User: What surface of the bacterial BREX-3 protein BrxF does this nanobody cover?

Target: MAPPLSNQVAAKIEKARQLYHRLVIVVGPPRSGKTSALRDLHDEHGWPLVNVNLALSEKLLELTAKQRALRVARIVDDIVQDQAGDTVLLDNIEMLFHPELKQDPLRLLQSLSRNRTIVATWRGVQLGSSLTYAAPDHPEFRRFEEPQALIVSSGDVPGSSGATSTQEHSA

Starting nanobody: QLQLVESGGGLVQAGGSMRLSCAASGSVSSSLDGWHRQAPGKQRELVAAIFGDRTDYDDSVKGRFTISRDNTKNTVYLQMNSLKVEDTAVYYCARLDFGGNDQPYWGQGTQVTVSS

Predicted structure:
């Protein structure tokens, strides 16, 4: 039996603590168990779990125009800094990809992970050394090369999973 | 063009449903919209948000509340199902228009009371 996704993520968290970017990305399609895994980690370890879309929305709707002159990245950093402990679980980060916010979400996550272990859920796929967000025909589609993060996949397309695993020794 | 007006509140029995509306007086280009609530003696909290195609919910209402937007009517809705006494609050809508004024606009609120 394969280990639960939360255990796979916990193992990556331990490895991430030795890295320059202490970043773990849980990548997979919607409803692939990413949120459940983070909730299990929160319940087991007491690590703060943040709904980034909701927390950022609340801050943006409460701030005056002067305060919003601060970059969105600063607001997200403040949200994360308000959390206790050395490990923070970030769920629902899709708002960071919206064109109106003009953010580089991977770079933002990397910056947050310099002094703390950051776990983030991510709606996309890992393709070799690339990390993608959204489907290729989606307006918010993005591709990132060499993300400098530990990646845990929460689900595979059945056809691609079988093909990939059977051919990895052909080099 | 800077007004938000909530409507649809009132008294409802637990388990019931209610739909709130938030009509805006100006056109919508690109906005973040939220429904907040404030129960007596508590801080105001964001319970649902919509930005583009994406919706987000506080855990206390997820699966029961649905936020939606009709751009032709310049109106944001909150459909509330399976209502609980704990949902009793004044509900406020808020909007941040990225194409317009740099400050959020707030409605004056509508009371929702859920009786047991």
């Amino acid at each position: 039996m394969a280990p639960p996704l939360s255990n796979q993520v916990a193992a990556k968290i331990e490895k991430a603590r030795q890295l320059y970017h202490r970043l773990v990305i849980v990548v997979g399609p919607p409803r692939s168990g990413k949120t459940s895994a983070l909730r299990d980690l929160h319940d087991e370890h007491g690590w703060p779990l943040v709904n980034v879309n909701l927390a950022l929305s609340e801050k943006l709707l409460e701030l005056t125009a002067k305060q919003r002159a601060l970059r969105v990245a600063r607001i997200v950093d403040d949200i994360v800094q308000d959390q206790a402990g050395d490990t923070v679980l970030l769920d629902n980060i899709e708002m960071l990809f919206h064109p109106e916010l003009k953010q580089d979400p991977l770079r933002l996550l990397q910056s947050l992970s310099r002094n703390r272990t950051i776990v983030a859920t991510w709606r996309g796929v890992q393709l070799g050394s690339s990390l993608t967000y959204a489907a290729p025909d989606h307006p918010e589609f993005r591709r990132f090369e060499e993300p400098q993060a530990l990646i845990v996949s929460s689900g595979d397309v059945p056809g691609s999973s079988g093909a990939t695993s059977t051919q990895e020794h052909s080099a | 063009q800077l007004q938000l007006v909530e409507s649809g509140g009132g008294l409802v029995q637990a388990g019931g449903s209610m739909r709130l509306s938030c009509a805006a007086s100006g056109s919508v280009s690109s906005s973040l919209d939220g429904w907040h609530r404030q129960a007596p003696g508590k801080q105001r909290e964001l319970v649902a948000a919509i930005f583009g195609d994406r919706t987000d919910y506080d855990d206390s209402v997820k699966g029961r509340f649905t936020i939606s937007r009709d751009n032709t009517k310049n109106t944001v809705y909150l459909q509330m199902n399976s209502l609980k006494v704990e949902d009793t609050a004044v509900y406020y809508c808020a909007r941040l228009d990225f194409g317009g004024n740099d400050q959020p606009y707030w409605g004056q609120g509508t009371q929702v009371t859920v009786s047991s």

Expert: A mostly helical patch, where target L54, L60, L61, M95 and L101 lie among charged residues such as R68, E94 and E100. Numbering runs sequentially along each chain, not by an antibody scheme. The structures and changes in binding are all computed, not measured. Each mutant is compared with the reference, the best design so far.

User: Binder F98, in CDR3, rests against target E100 and L101. Is the F98→H mutant a stronger or weaker binder than the start?

Expert: Neither; it is predicted to be about on par. The histidine leaves target L101 but hydrogen-bonds to E100, perhaps an even trade.

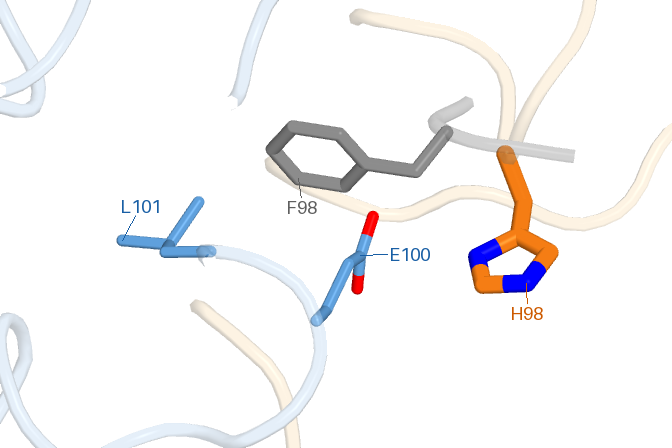
F98→H beside target E100 and L101, with the old side chain gray, the new one orange and target residues blue. Dashes in these pictures mark polar contacts in a single prediction; the text follows the consensus of the predictions, so the two can differ.

User: Binder L32, in CDR1, touches target S57, L60, L61 and M95, while L96 in CDR3 meets target L60 and R68. If we make L32→V + L96→N, do we lose affinity?

Expert: No, predicted affinity is kept, and the reference stays. Valine reaches only target S57 and L61, while asparagine touches L61 and hydrogen-bonds to R68 and the L60 backbone. Those bonds may offset lost packing, though neither mutation is isolated.

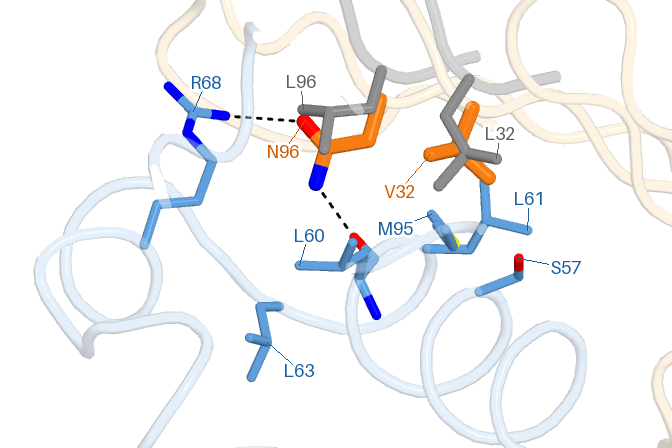
L32→V + L96→N among target S57, L60, L61, R68 and M95.

User: P104 in CDR3 lies against target L61 and R68. Is binding worse or better with P104→F?

Expert: Far worse, as modelled. Phenylalanine keeps target L61 but loses R68, and its ring is probably too bulky here.

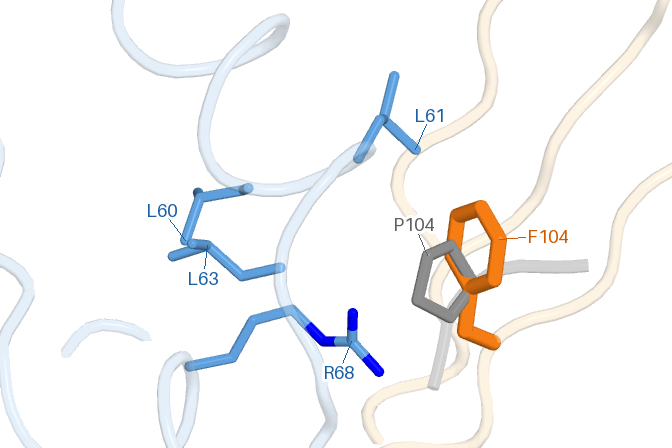
P104→F near target L60, L61, L63 and R68.

User: A94 in CDR3 only grazes target L61. Is the A94→D mutant stronger or weaker?

Expert: Much weaker, by prediction. Aspartate hardly reaches target L61 either, and binder L32 loses target L60 and L61. New polar contacts from CDR2 apparently cannot repay the cost of a charge beside this hydrophobic patch.

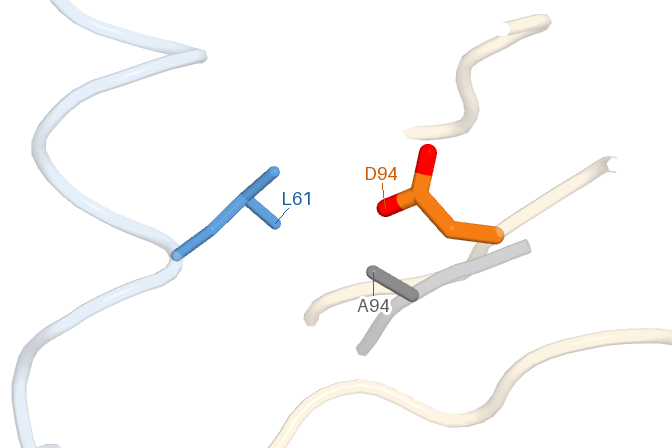
A94→D next to target L61.

User: If we make L32→F, changing the leucine against target S57, L60, L61 and M95, do we lose affinity?

Expert: Yes, predicted affinity falls sharply. The nanobody shifts, and the ring touches target S57 and M95 but neither leucine, suggesting that it does not fit the original space.

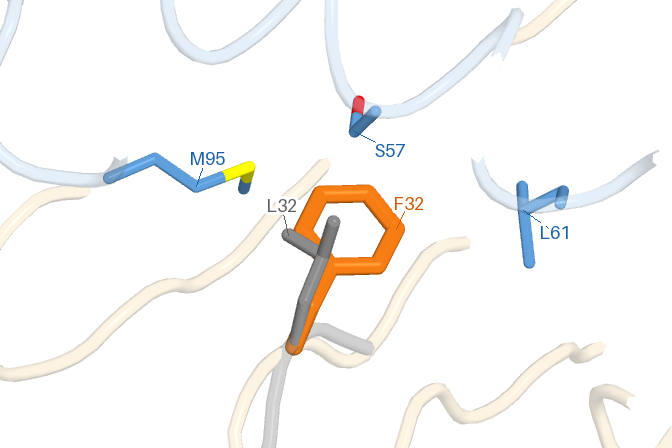
L32→F with target S57, L61 and M95, the old binder laid onto the new pose.

User: D102 in CDR3 makes a backbone hydrogen bond with target R68. Is binding worse or better with D102→P?

Expert: Better in the prediction, so this becomes the reference. The hydrogen bond goes, but both the proline and binder F98 now contact target L70. The gain plausibly comes from covering that leucine and stiffening the loop.

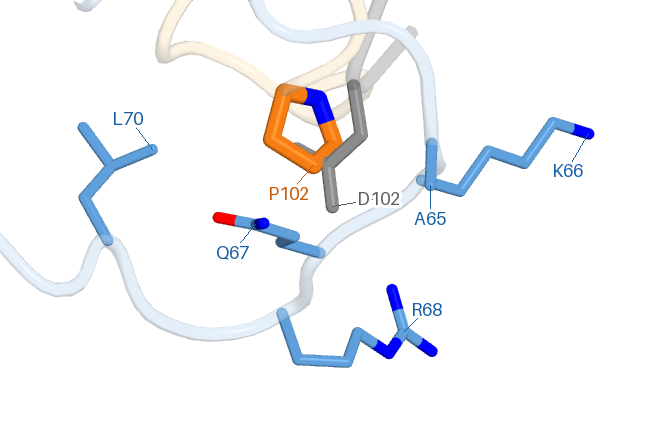
D102→P alongside target K66, Q67, R68 and L70.

User: Binder F51, in CDR2, sits against target M95, H98 and L101. Is the F51→V mutant stronger or weaker than the reference?

Expert: It is predicted to be weaker. Valine retains only target H98 and seems too short to reach the hydrophobic M95 and L101.

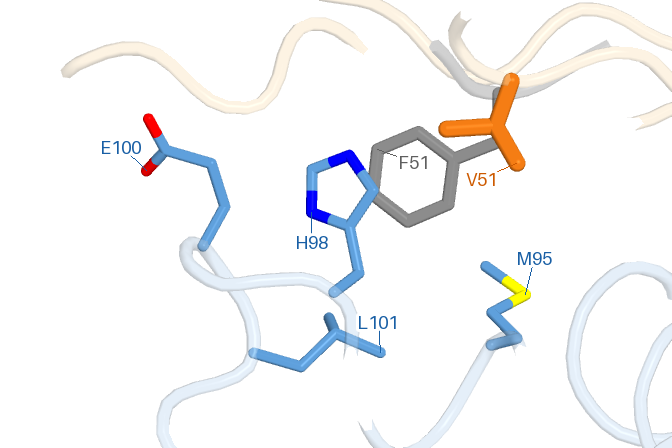
F51→V facing target M95, H98 and L101.

User: G34 in CDR1 is just within reach of target L61. Does G34→W cost affinity?

Expert: Yes, expected affinity drops steeply, and the mutant cannot be placed reliably on the target. There is probably no room for tryptophan.

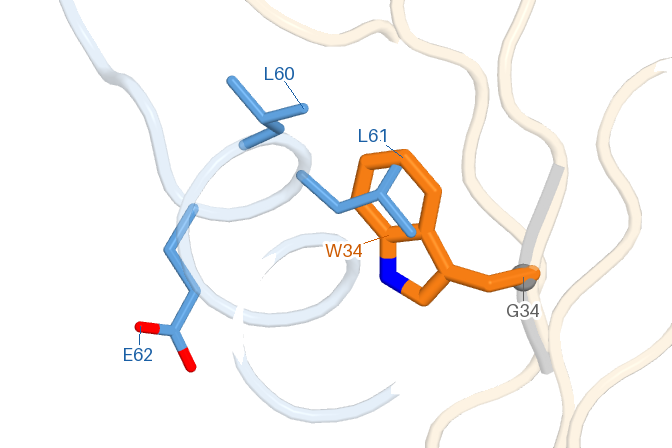
G34→W near target L60, L61 and E62, the mutant laid onto the earlier design's pose.

User: At that same glycine beside target L61, is binding worse or better with G34→T?

Expert: Worse, as computed. Threonine contacts target L61, but the nanobody moves, and binder L32 and H36 both lose that leucine. Even a modest side chain seems to push its neighbours off the surface.

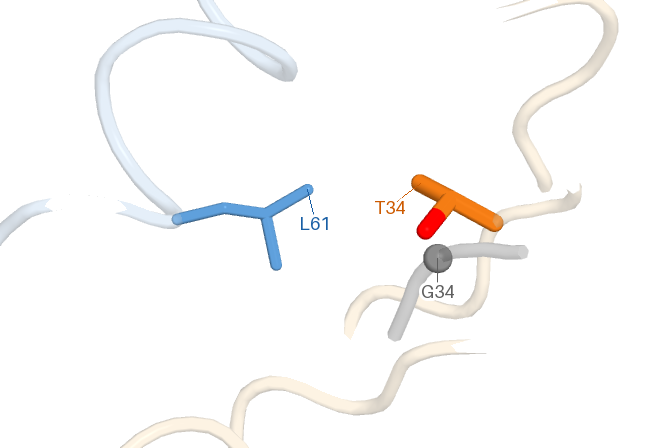
G34→T beside target L61.

User: Binder L32 still meets target S57, L60, L61 and M95, and binder P104 now touches target L61 and L63. Is L32→Y + P104→I stronger or weaker?

Expert: Far weaker by prediction, with no dependable bound structure. Tyrosine is a suspect, given the phenylalanine result at that position, but isoleucine may contribute.

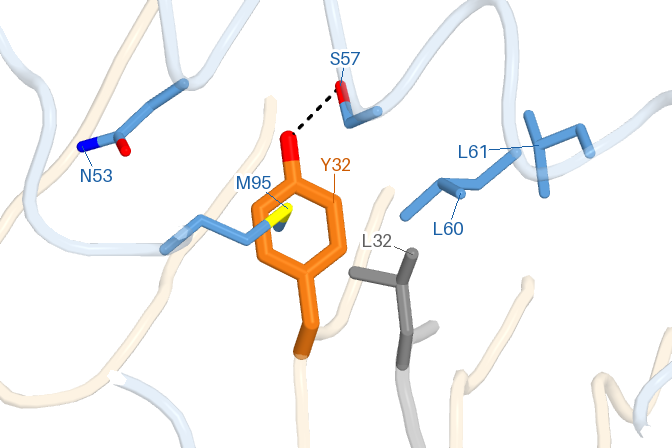
L32→Y among target S57, L60, L61 and M95.

User: Binder F51 covers target M95, H98 and L101, and binder P104 covers target L61 and L63. If we make F51→L + P104→T, do we lose affinity?

Expert: No, we gain predicted affinity, and both mutations join D102→P in the reference. Leucine keeps target M95 and H98, while threonine keeps target L61 and hydrogen-bonds to the L60 backbone. Binder L96 also reaches target L70, and binder P102 forms a backbone-to-backbone hydrogen bond with target Q67. The added bonds may help, but neither mutation can be credited alone.

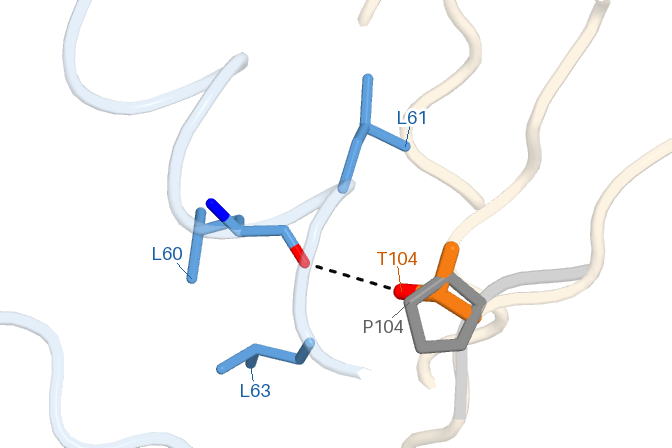
P104→T with target L60, L61 and L63.

User: Binder F98 now contacts target L70, E100 and L101. Is binding worse or better with F98→L?

Expert: Neither; modelled binding is about unchanged, so phenylalanine stays. Leucine touches only target E100, which suggests that the ring's other contacts add little.

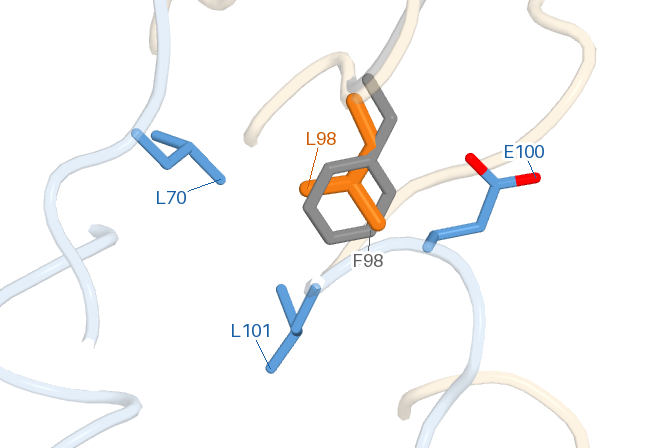
F98→L near target L70, E100 and L101.

User: Is L32→M, against target S57, L60, L61 and M95, stronger or weaker than the reference?

Expert: Weaker, as predicted. Methionine touches the same residues, so the local contacts do not explain it. Its flexibility may carry a cost, and CDR3 loses a contact with target K66 and the backbone bond to Q67.

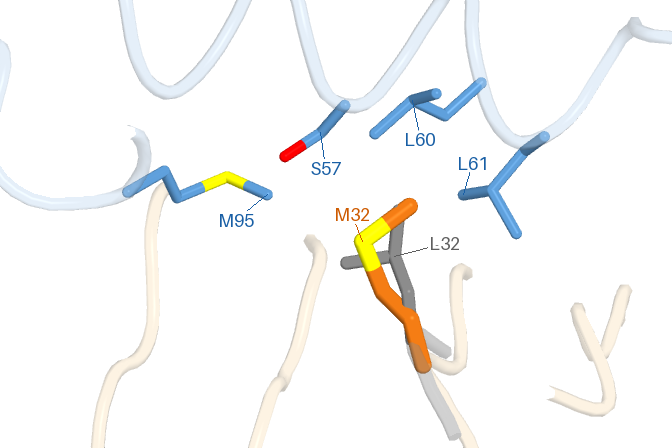
L32→M among target S57, L60, L61 and M95.

User: If we make L32→F in the current reference, where the leucine has those same partners, do we lose affinity?

Expert: Yes, computed affinity again falls a long way, this time without a trustworthy placement. The mutations adopted elsewhere do not seem to make room for a ring.

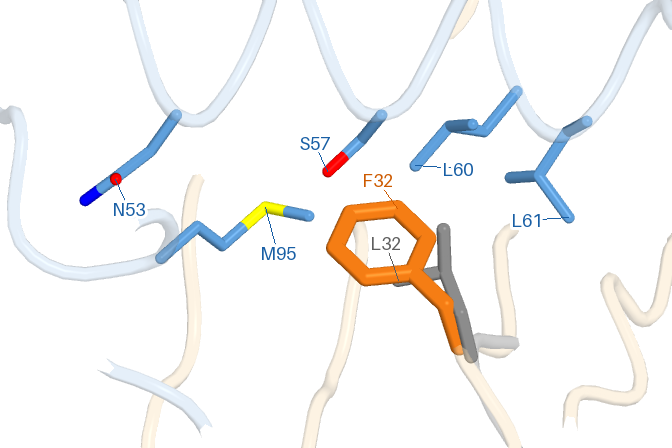
L32→F near target S57, L60, L61 and M95, the mutant laid onto the earlier design's pose.

User: Binder A94 still just brushes target L61. Is binding worse or better with A94→T?

Expert: Neither in the prediction, and alanine stays. Threonine also makes little contact, while binder T104 moves its hydrogen bond from the backbone of target L60 to that of L63. A small neutral residue seems acceptable where aspartate is not.

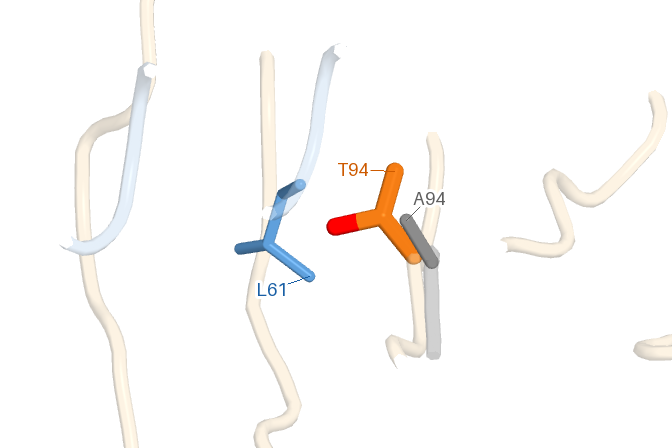
A94→T next to target L61.

User: S30 in CDR1 touches target E100. Is the S30→K mutant stronger or weaker?

Expert: It is modelled as about level with the reference, which keeps serine. Lysine forms a salt bridge with target E100, but the attraction may only cover the cost of shedding water.

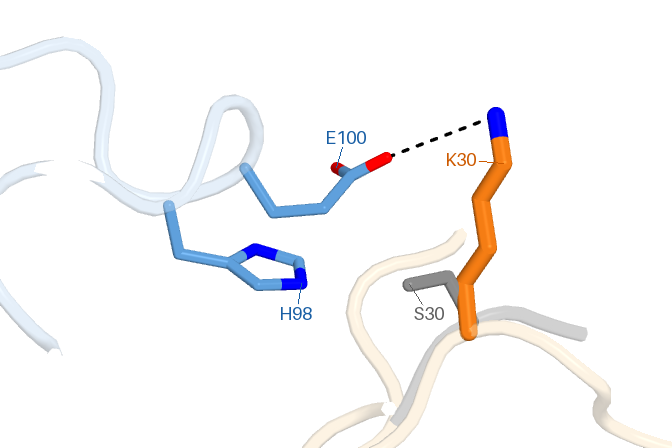
S30→K beside target H98 and E100.

User: Binder R54, in CDR2, lies against target E94 and forms a salt bridge with E140. Do we lose affinity with R54→I?

Expert: No, predicted affinity rises, and this becomes the reference. Isoleucine gives up the bridge and touches target E94 and M95. Binder L51 now reaches target L101, and binder D56 hydrogen-bonds to target N51 and contacts N92. Hydrophobic cover around the methionine appears to be worth more than the charge pair.

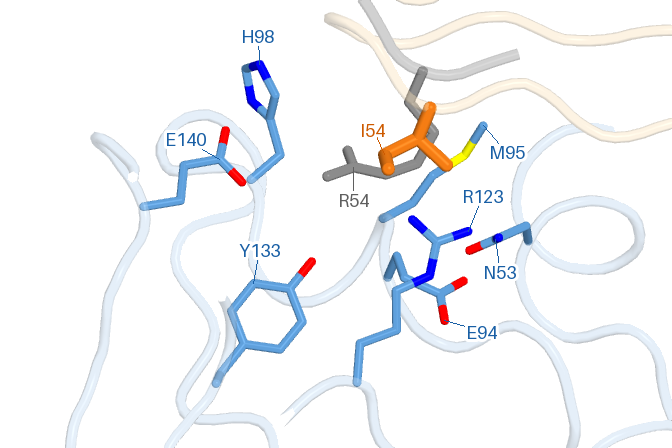
R54→I with target E94, M95 and E140.

User: Binder Y57, in CDR2, skims target N51 and L54. Is binding worse or better with Y57→N?

Expert: Neither; expected binding is much the same, and tyrosine stays. Asparagine is just as marginal a contact, which probably explains the tolerance.

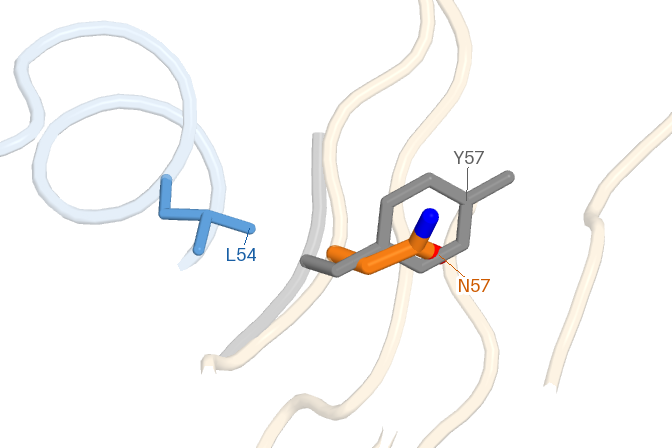
Y57→N near target L54.

User: Which design comes out best overall?

Expert: The one carrying F51→L + R54→I + D102→P + P104→T. It is predicted to bind far better than the start, with a confidently modelled interface.

Final nanobody: QLQLVESGGGLVQAGGSMRLSCAASGSVSSSLDGWHRQAPGKQRELVAAILGDITDYDDSVKGRFTISRDNTKNTVYLQMNSLKVEDTAVYYCARLDFGGNPQTYWGQGTQVTVSS

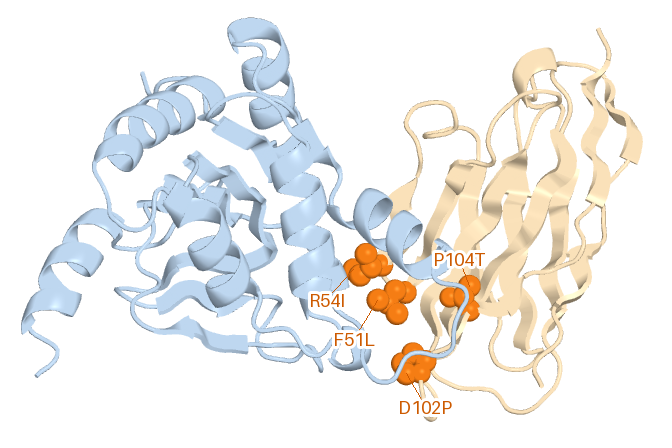
The whole final complex, with the target pale blue, the binder pale orange and side chains that differ from the start as orange spheres.

User: What does this target want from a binder?

Expert: The predictions favor closely fitted hydrophobic cover over target L60, L61 and M95. Binder L32 spans that patch, with framework H36 against target L61 and framework L46 against target L54, S57 and E58, though neither framework position is tested. In CDR2, they favor a side chain long enough to reach target M95 at binder position 51, and isoleucine over arginine at 54. In CDR3, they favor proline at 102 against target L70, and threonine at 104 bonding to the target backbone, although its benefit is seen only together with F51→L.

Binder positions 30, 57 and 98 tolerate the substitutions tried, and an added salt bridge need not improve predicted binding. The predictions favor keeping glycine at binder position 34 and avoiding aromatic rings or methionine at 32, aspartate at 94 and phenylalanine at 104, all close to target L61.